Biochemist: A glutamate on a helix, with an arginine right beside it, marks this site on LarE, an ATP-dependent sacrificial sulfur transferase from Geobacteraceae.

The target sequence is: MLCSPAYQHLQLLLQERAPLAVAFSGGVDSTLLLKVASDTLGSNCCAVTVDAPYHFRQELADAARFAKQLGVRHLIIPFDPHAVPGLLHNPPNRCYLCKKALLSLCLTTLASCSRSLAPGPWTLADGSTLDDQTAHRPGRKALQELEVRSLLAEAGFTKAAIRTLSKELGLATWDKPAQSCLLTRFPHEYPVTPLELERVERSEAALKQLGFTLVRVRSLGNLARIETDNGERARALLPAIEAACRTAGFEQIELDPVGYRCGSMDQN

The starting nanobody is: QVQLVESGGGLVQAGGSLRLSCAASGFPVSERKMAWYRQAPGKEREWVAAIYRSGDETKYADSVKGRFTISRDNAKNTVYLQMNSLKPEDTAVYYCYVPFRRNYWGQGTQVTVSA

Modelled complex:
């Protein structure tokens, strides 16, 4: 992969757009982008992570750890979702609203802080892949409006190529499963509270301690609907799953008979 | 091995024009983003203009849009800044810049615009 046309193309794109900030989540895609950007640009790159209350605490801790291991300057920016009217009511366009607000905050912060790193103006890039460009229109609209560059996609990287290269580069994220934010665990148009966010997070953490790696706790009022890729094990462990979710604060627990589905809380 | 050498600065009256040159060595200018920055006395260095690898993509600071033009000549391995309708506030040392793993700057060329 290091001698591939796609990798070489990515390096040329990075060089052209330096100094470069990576919108950094600590996921497989953004970690690969940050690693290649650091190797190519040295101090002319940085990582920027926005800390929203509906992001998983472990994901933020992982992002900080990965940036430190890579030796890349890491800006962590707190975000108040009440600054975006209606976002916590989980509207159908929440992905656009969230992405627009978070990326705008990144750009504003970079404009105010760039003197300590390299002279601006900085380019902001995210970890979107070719595969992502066919999945969700609303978030991509925010990227286009803010001129955020999706350099992995521009260089022709698929998710499979990203994982292969990540493994070759020794990145711990190479086999890390995707992790969407806590808002995806709720129906659209549901006003989400901080206590409900914590309840879902605690429940998923407890289920991971039971040995589930791909698991989602969908929150439907007092009902927790469990999605997992291992339904047979979930049925075998149902009493422990019920106890864990009740300890977290749910009253009713059910296993989703279909299993894990991306976007299961979205309408038709 | 990367070197940038600016030339073309001088004293000019307000409303006049100058063309700055940045001769590059150690890399082809066609393969990199190149930019001009300036630093007025007592101020921080500020970005002025950039030209990207395609050559058709250029960007300008708001303070110079419509007056300055960045261009390049690949055969001479040189980047230019054509400065028209100069104002006293354009007085500064102008630097050519290319970002690799290190930042490379030229020595600067003084532009002085008299009222």
């Amino acid at each position: 992969m290091l001698c591939s046309p796609a990798y070489q193309h990515l390096q040329l794109l990075l060089q052209e757009r330096a100094p470069l900030a990576v919108a950094f989540s600590g996921g497989v895609d953004s970690t690969l982008l940050l690693k290649v950007a650091s190797d190519t640009l040295g101090s002319n790159c940085c990582a920027v992570t926005v800390d929203a209350p509906y992001h998983f605490r472990q994901e933020l801790a992982d992002a900080a750890r990965f940036a430190k291991q890579l030796g890349v300057r890491h800006l962590i920016i707190p975000f108040d979702p009440h600054a975006v009217p209606g976002l916590l009511h989980n509207p159908p366009n929440r992905c656009y609203l969230c992405k627009k607000a978070l990326l705008s905050l990144c750009l504003t912060t970079l404009a105010s802080c760039s003197r300590s790193l390299a002279p601006g103006p900085w380019t902001l890039a995210d970890g979107s892949t070719l595969d992502d460009q066919t999945a969700h229109r609303p978030g991509r609209k925010a990227l286009q409006e803010l001129e955020v560059r999706s350099l992995l996609a521009e260089a022709g990287f698929t998710k499979a190529a990203i994982r292969t290269l990540s493994k070759e580069l020794g990145l711990a994220t190479w086999d890390k499963p995707a992790q969407s934010c806590l808002l995806t665990r709720f129906p659209h148009e549901y006003p989400v509270t901080p206590l409900e966010l914590e309840r879902v997070e605690r429940s998923e953490a407890a289920l991971k301690q039971l040995g589930f790696t791909l698991v989602r706790v969908r929150s439907l009022g007092n009902l927790a609907r469990i999605e997992t890729d291992n339904g047979e094990r979930a049925r075998a462990l149902l009493p422990a799953i019920e106890a864990a979710c009740r300890t977290a604060g749910f009253e009713q627990i059910e296993l989703d008979p279909v299993g894990y589905r991306c976007g299961s809380m979205d309408q038709n | 091995q990367v070197q940038l050498v600016e030339s073309g600065g001088g004293l000019v009256q307000a409303g006049g024009s100058l063309r700055l040159s940045c001769a590059a060595s150690g890399f082809p200018v066609s393969e990199r983003k190149m930019a001009w920055y300036r630093q007025a006395p007592g101020k921080e260095r500020e970005w002025v203009a950039a030209i990207y690898r395609s050559g058709d993509e250029t960007k300008y600071a708001d303070s110079v849009k419509g007056r300055f033009t960045i261009s390049r000549d690949n055969a001479k391995n040189t980047v230019y800044l054509q400065m028209n309708s100069l104002k006293p506030e354009d007085t500064a040392v102008y630097y050519c810049y290319v970002p690799f793993r290190r930042n490379y700057w030229g020595q600067g060329t003084q532009v002085t615009v008299s009222a």

How do they meet?

Structural biologist: The nanobody's CDR1 and CDR2 face that glutamate, target Glu16, and its neighbours. CDR3 lies near target Asn44, and the framework meets the Pro119 loop. Numbering is sequential along each chain, not an antibody scheme. Every structure and outcome here is computed, and none is measured.

Biochemist: Binder Pro99 in CDR3 rests against target Ala18. What does Pro99Ile do?

Structural biologist: The variant is predicted to bind better and becomes the baseline. Ile99 reaches target Pro19 and Asn44 as well as Ala18, and binder Arg101 gains a backbone hydrogen bond to Asn44. The branched side chain probably covers this patch more fully.

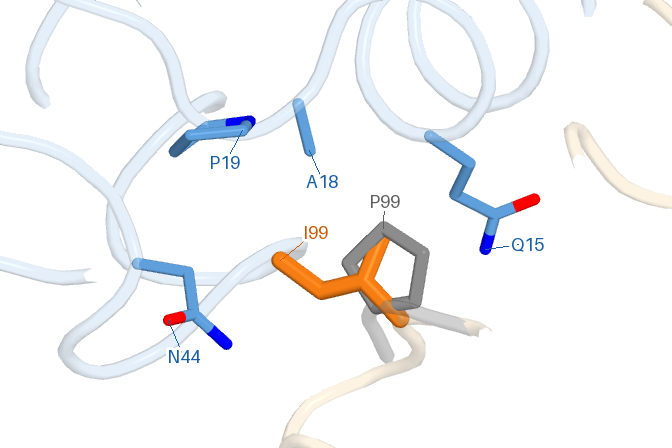
Pro99Ile beside Gln15, Ala18, Pro19 and Asn44, with the old side chain gray, the new one orange and target residues blue. Throughout, dashed lines are the polar contacts of just the one model drawn; the text follows the consensus of the predictions, so the two can differ.

Biochemist: Arg101 also hydrogen-bonds to the backbone of target Asp39. What about Arg101Leu?

Structural biologist: That is predicted to be very harmful. No reliable binding arrangement emerges, so I can only infer that leucine misses arginine's reach and hydrogen-bond donors.

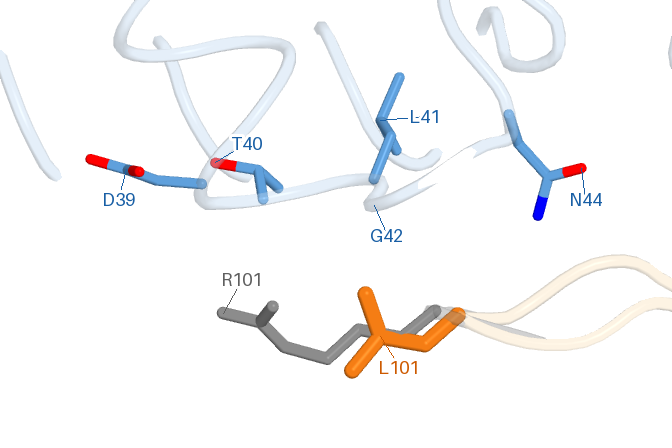
Arg101Leu with target Asp39, Thr40, Leu41, Gly42 and Asn44.

Biochemist: And Arg101Val, replacing the same link to Asp39?

Structural biologist: It is predicted to bind worse. Valine keeps the backbone bond to Asn44 but loses the bond to Asp39, which likely explains the cost. Why leucine fares worse still is unclear.

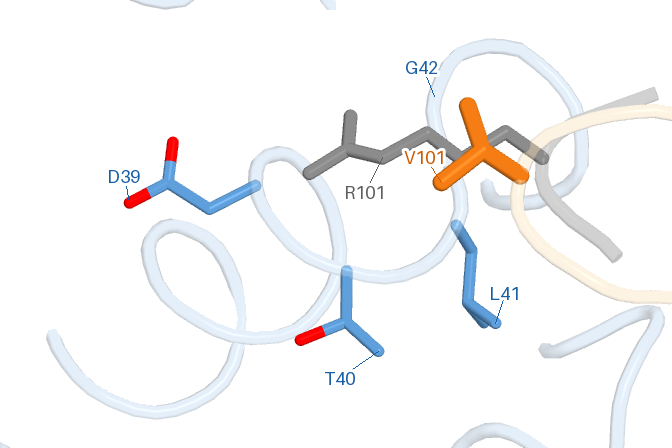
Arg101Val with target Asp39, Thr40, Leu41 and Gly42.

Biochemist: Binder Arg102 only grazes target Asn44. How does Arg102Lys fare?

Structural biologist: The edit is predicted to be harmless, with no gain, so the baseline stays. Lysine keeps both the positive charge and the glancing contact.

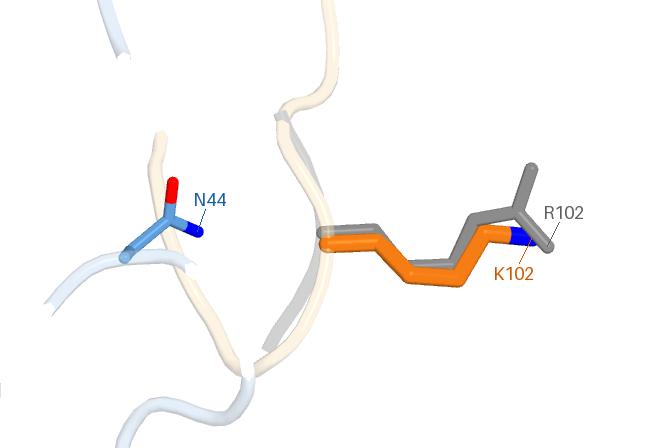
Arg102Lys near target Asn44.

Biochemist: In CDR1, Lys33 hydrogen-bonds to the backbone of target Ala18. What happens with Lys33His?

Structural biologist: This variant is predicted to bind far worse, and its placement on the target becomes uncertain. Histidine is shorter and mostly neutral, so it may not reach the carbonyl as lysine's amine does.

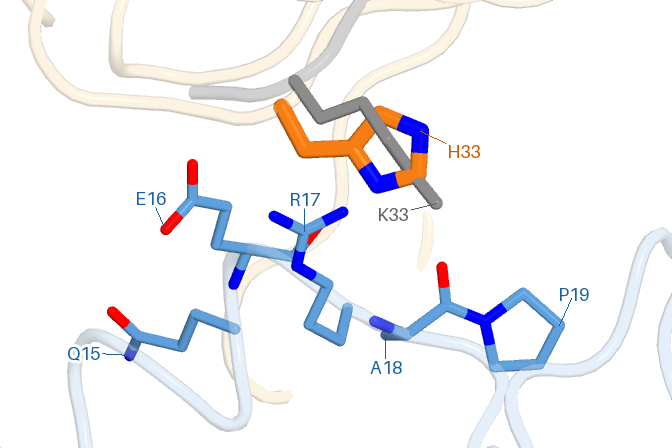
Lys33His with target Gln15, Glu16, Arg17, Ala18 and Pro19.

Biochemist: Back at Arg102, with its light touch on Asn44, what about Arg102Tyr?

Structural biologist: Tyrosine is predicted to be harmful. It still just brushes Asn44, while binder Ser54 gains hydrogen bonds to target Glu16. Those contacts don't explain the decline. Since lysine is tolerated, the lost charge might matter.

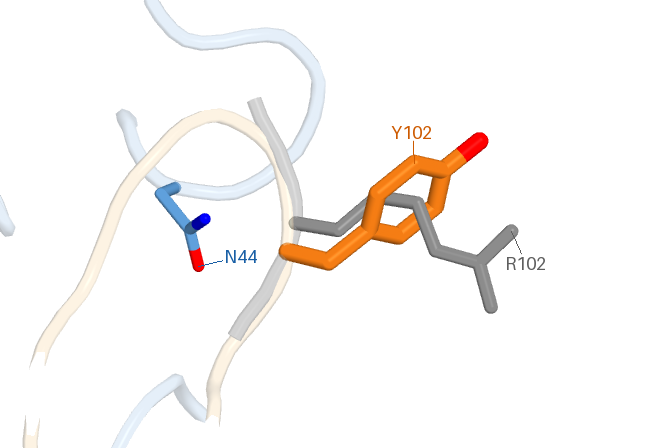
Arg102Tyr near target Asn44.

Biochemist: Binder Phe100 skims target Leu41 and Asn44 in the baseline. What comes of Phe100Gly?

Structural biologist: Removing the ring is predicted to be helpful, and the edit joins Ile99 in the baseline. Gly100 makes a backbone hydrogen bond to Asn44. With less bulk, the loop can probably settle more comfortably against the target.

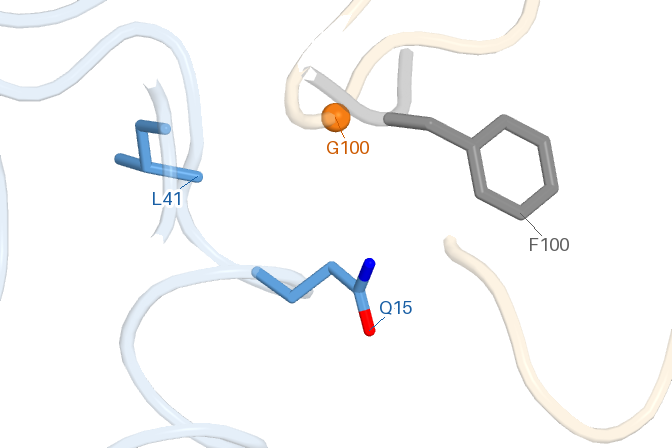
Phe100Gly with target Gln15 and Leu41.

Biochemist: Given that backbone bond to Asn44, what does Gly100Asn do?

Structural biologist: It is predicted to bind about as well, and glycine stays. The bond survives, suggesting that a modest polar side chain fits and that glycine's flexibility isn't essential.

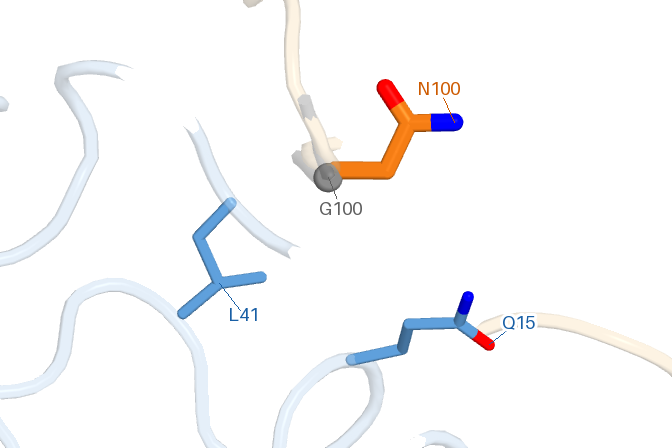
Gly100Asn with target Gln15 and Leu41.

Biochemist: Arg101 now bonds to the Asp39 backbone and lies against target Leu41. And Arg101Tyr?

Structural biologist: The variant is predicted to bind worse. Tyrosine spreads over target Asp39, Thr40, Leu41 and Gly42, and binder Lys33 gains a bond to the Glu16 backbone, but the hydrogen bond to Asp39 disappears. Broader packing apparently cannot replace arginine's polar contact.

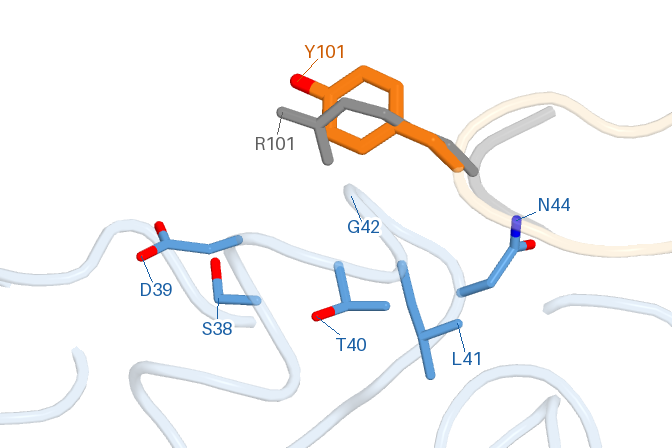
Arg101Tyr with target Ser38, Asp39, Thr40, Leu41, Gly42 and Asn44.

Biochemist: Ser54 in CDR2 hardly meets target Glu16. How does Ser54Asp turn out?

Structural biologist: It is predicted to be harmful. Asp54 makes a backbone hydrogen bond to Glu16, and binder Glu57 no longer sits close to that like charge. Both look favorable, but the new carboxylate near Glu16 may bring repulsion that outweighs them.

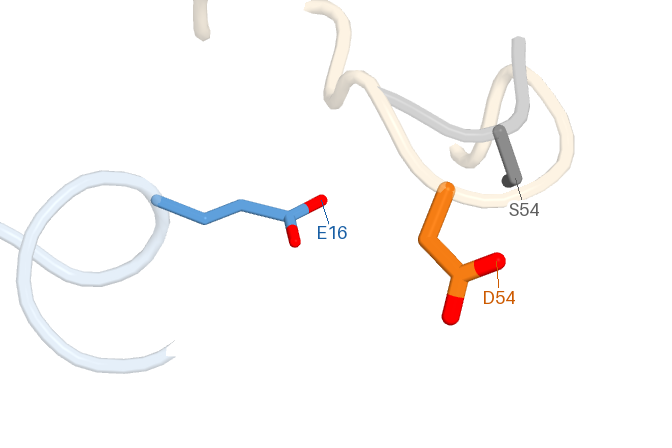
Ser54Asp beside target Glu16.

Biochemist: Returning to Gly100 and its backbone bond to Asn44, what about Gly100Tyr?

Structural biologist: That variant is predicted to bind much worse. Tyr100 finds no stable contact, and Arg101 loses its bond to Asp39. Binder Lys59 also no longer sits near target Arg17. As with phenylalanine, a large ring seems to disturb the loop's fit.

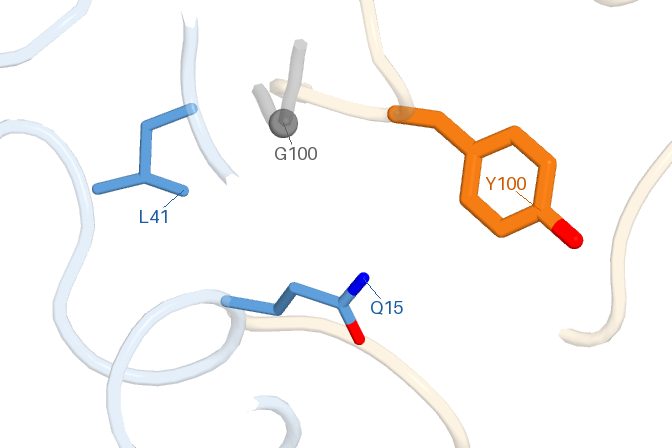
Gly100Tyr with target Gln15 and Leu41.

Biochemist: Lys33 lies against target Glu16 while bonding to the Ala18 backbone. What does Lys33Phe do?

Structural biologist: The edit is predicted to be severely harmful, leaving no dependable model of the complex. Phenylalanine's ring cannot donate that bond. Together with histidine, it suggests a need for a slender, positively charged donor.

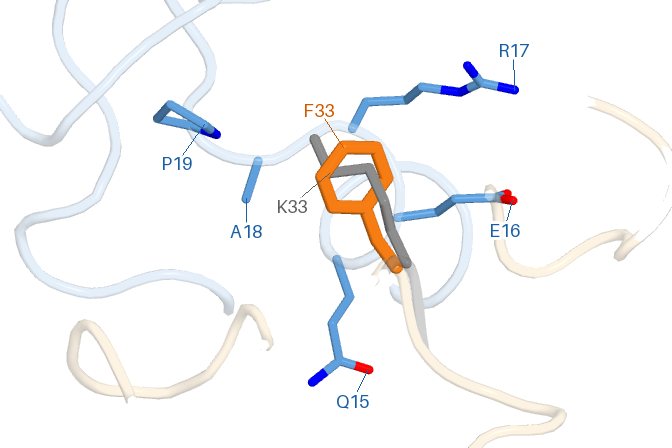
Lys33Phe laid onto the earlier design's pose, with target Gln15, Glu16, Arg17, Ala18 and Pro19.

Biochemist: Arg53 in CDR2 meets target Glu16 through packing, a backbone hydrogen bond and a salt bridge. And Arg53Ile?

Structural biologist: Isoleucine makes a variant that is predicted to bind far worse. The packing and backbone bond remain, so the missing salt bridge is the likely cause.

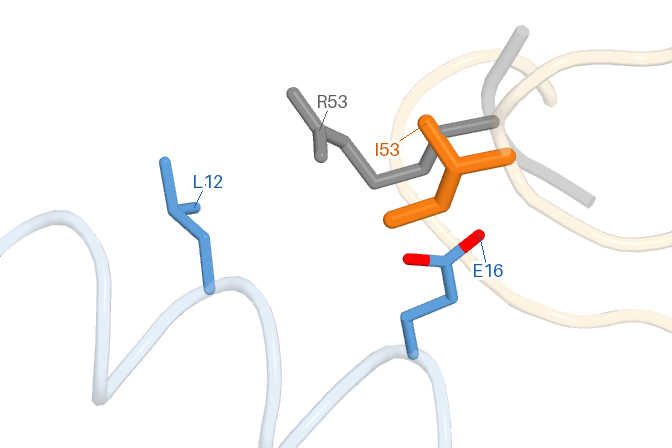
Arg53Ile with target Leu12 and Glu16.

Biochemist: Binder Asn103 hydrogen-bonds to target Asn44. What happens with Asn103Ser?

Structural biologist: It is predicted to bind better, and Ser103 enters the baseline. Serine gives up the bond and only brushes Asn44, so the contacts don't account for the gain. Perhaps a smaller residue leaves the loop more room.

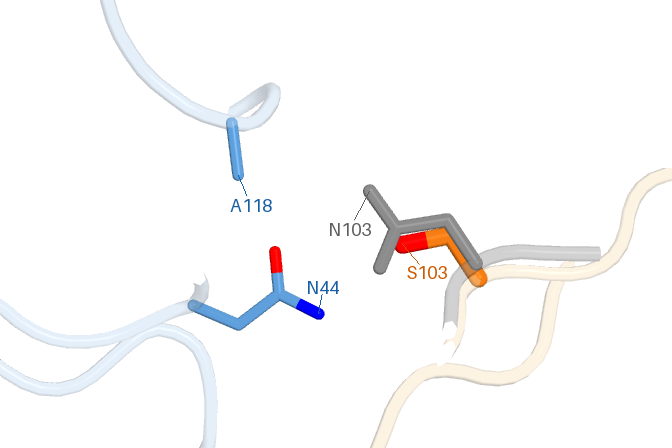
Asn103Ser with target Asn44 and Ala118.

Biochemist: Arg32 in CDR1 leans on target Gln15. What about Arg32Ala?

Structural biologist: The edit is predicted to be very harmful. Ala32 makes no lasting contact, although Ser103 gains a hydrogen bond to Asn44. Arginine's long side chain probably supports this part of the interface, though length and charge aren't separated here.

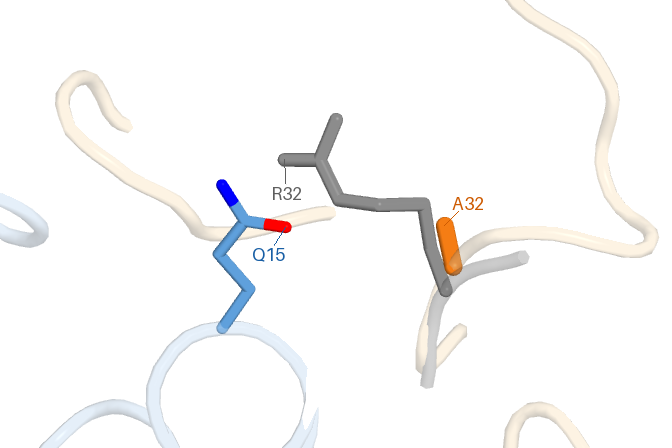
Arg32Ala near target Gln15.

Biochemist: Which design is best overall?

Structural biologist: The one carrying Pro99Ile, Phe100Gly and Asn103Ser, all in CDR3. It is predicted to bind far better than the start, with a confidently modelled interface.

Its sequence is: QVQLVESGGGLVQAGGSLRLSCAASGFPVSERKMAWYRQAPGKEREWVAAIYRSGDETKYADSVKGRFTISRDNAKNTVYLQMNSLKPEDTAVYYCYVIGRRSYWGQGTQVTVSA

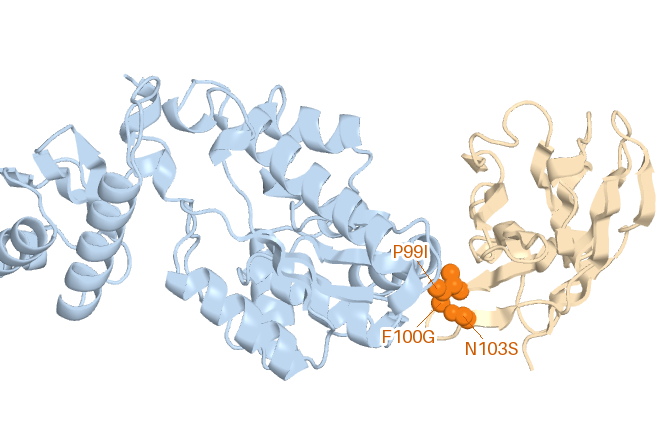
The final complex, with the target pale blue, the binder pale orange and side chains that differ from the start as orange spheres.

Biochemist: So what does this target want from a binder?

Structural biologist: The predictions favor long, basic side chains at the main anchors: binder Arg32 against target Gln15, Lys33 at the Ala18 backbone, Arg53 paired with Glu16, and Arg101 at the Asp39 backbone.

Near target Asn44, they favor a branched hydrophobe at binder position 99, glycine or asparagine at 100, a positive residue at 102 and serine over asparagine at 103.

Other contacts are present but untested by edits. Binder Tyr37, Trp47 and Trp105 pack along target Pro119 to Pro121, and Tyr52 against Glu16 and Arg17. Binder Glu44, Glu57 and Lys59 form salt bridges with target Arg115, Arg17 and Glu147, respectively.

The predictions argue against swapping the basic anchors for short, hydrophobic or aromatic residues, placing large rings at 100 or 102, and adding an acid at 54 beside target Glu16.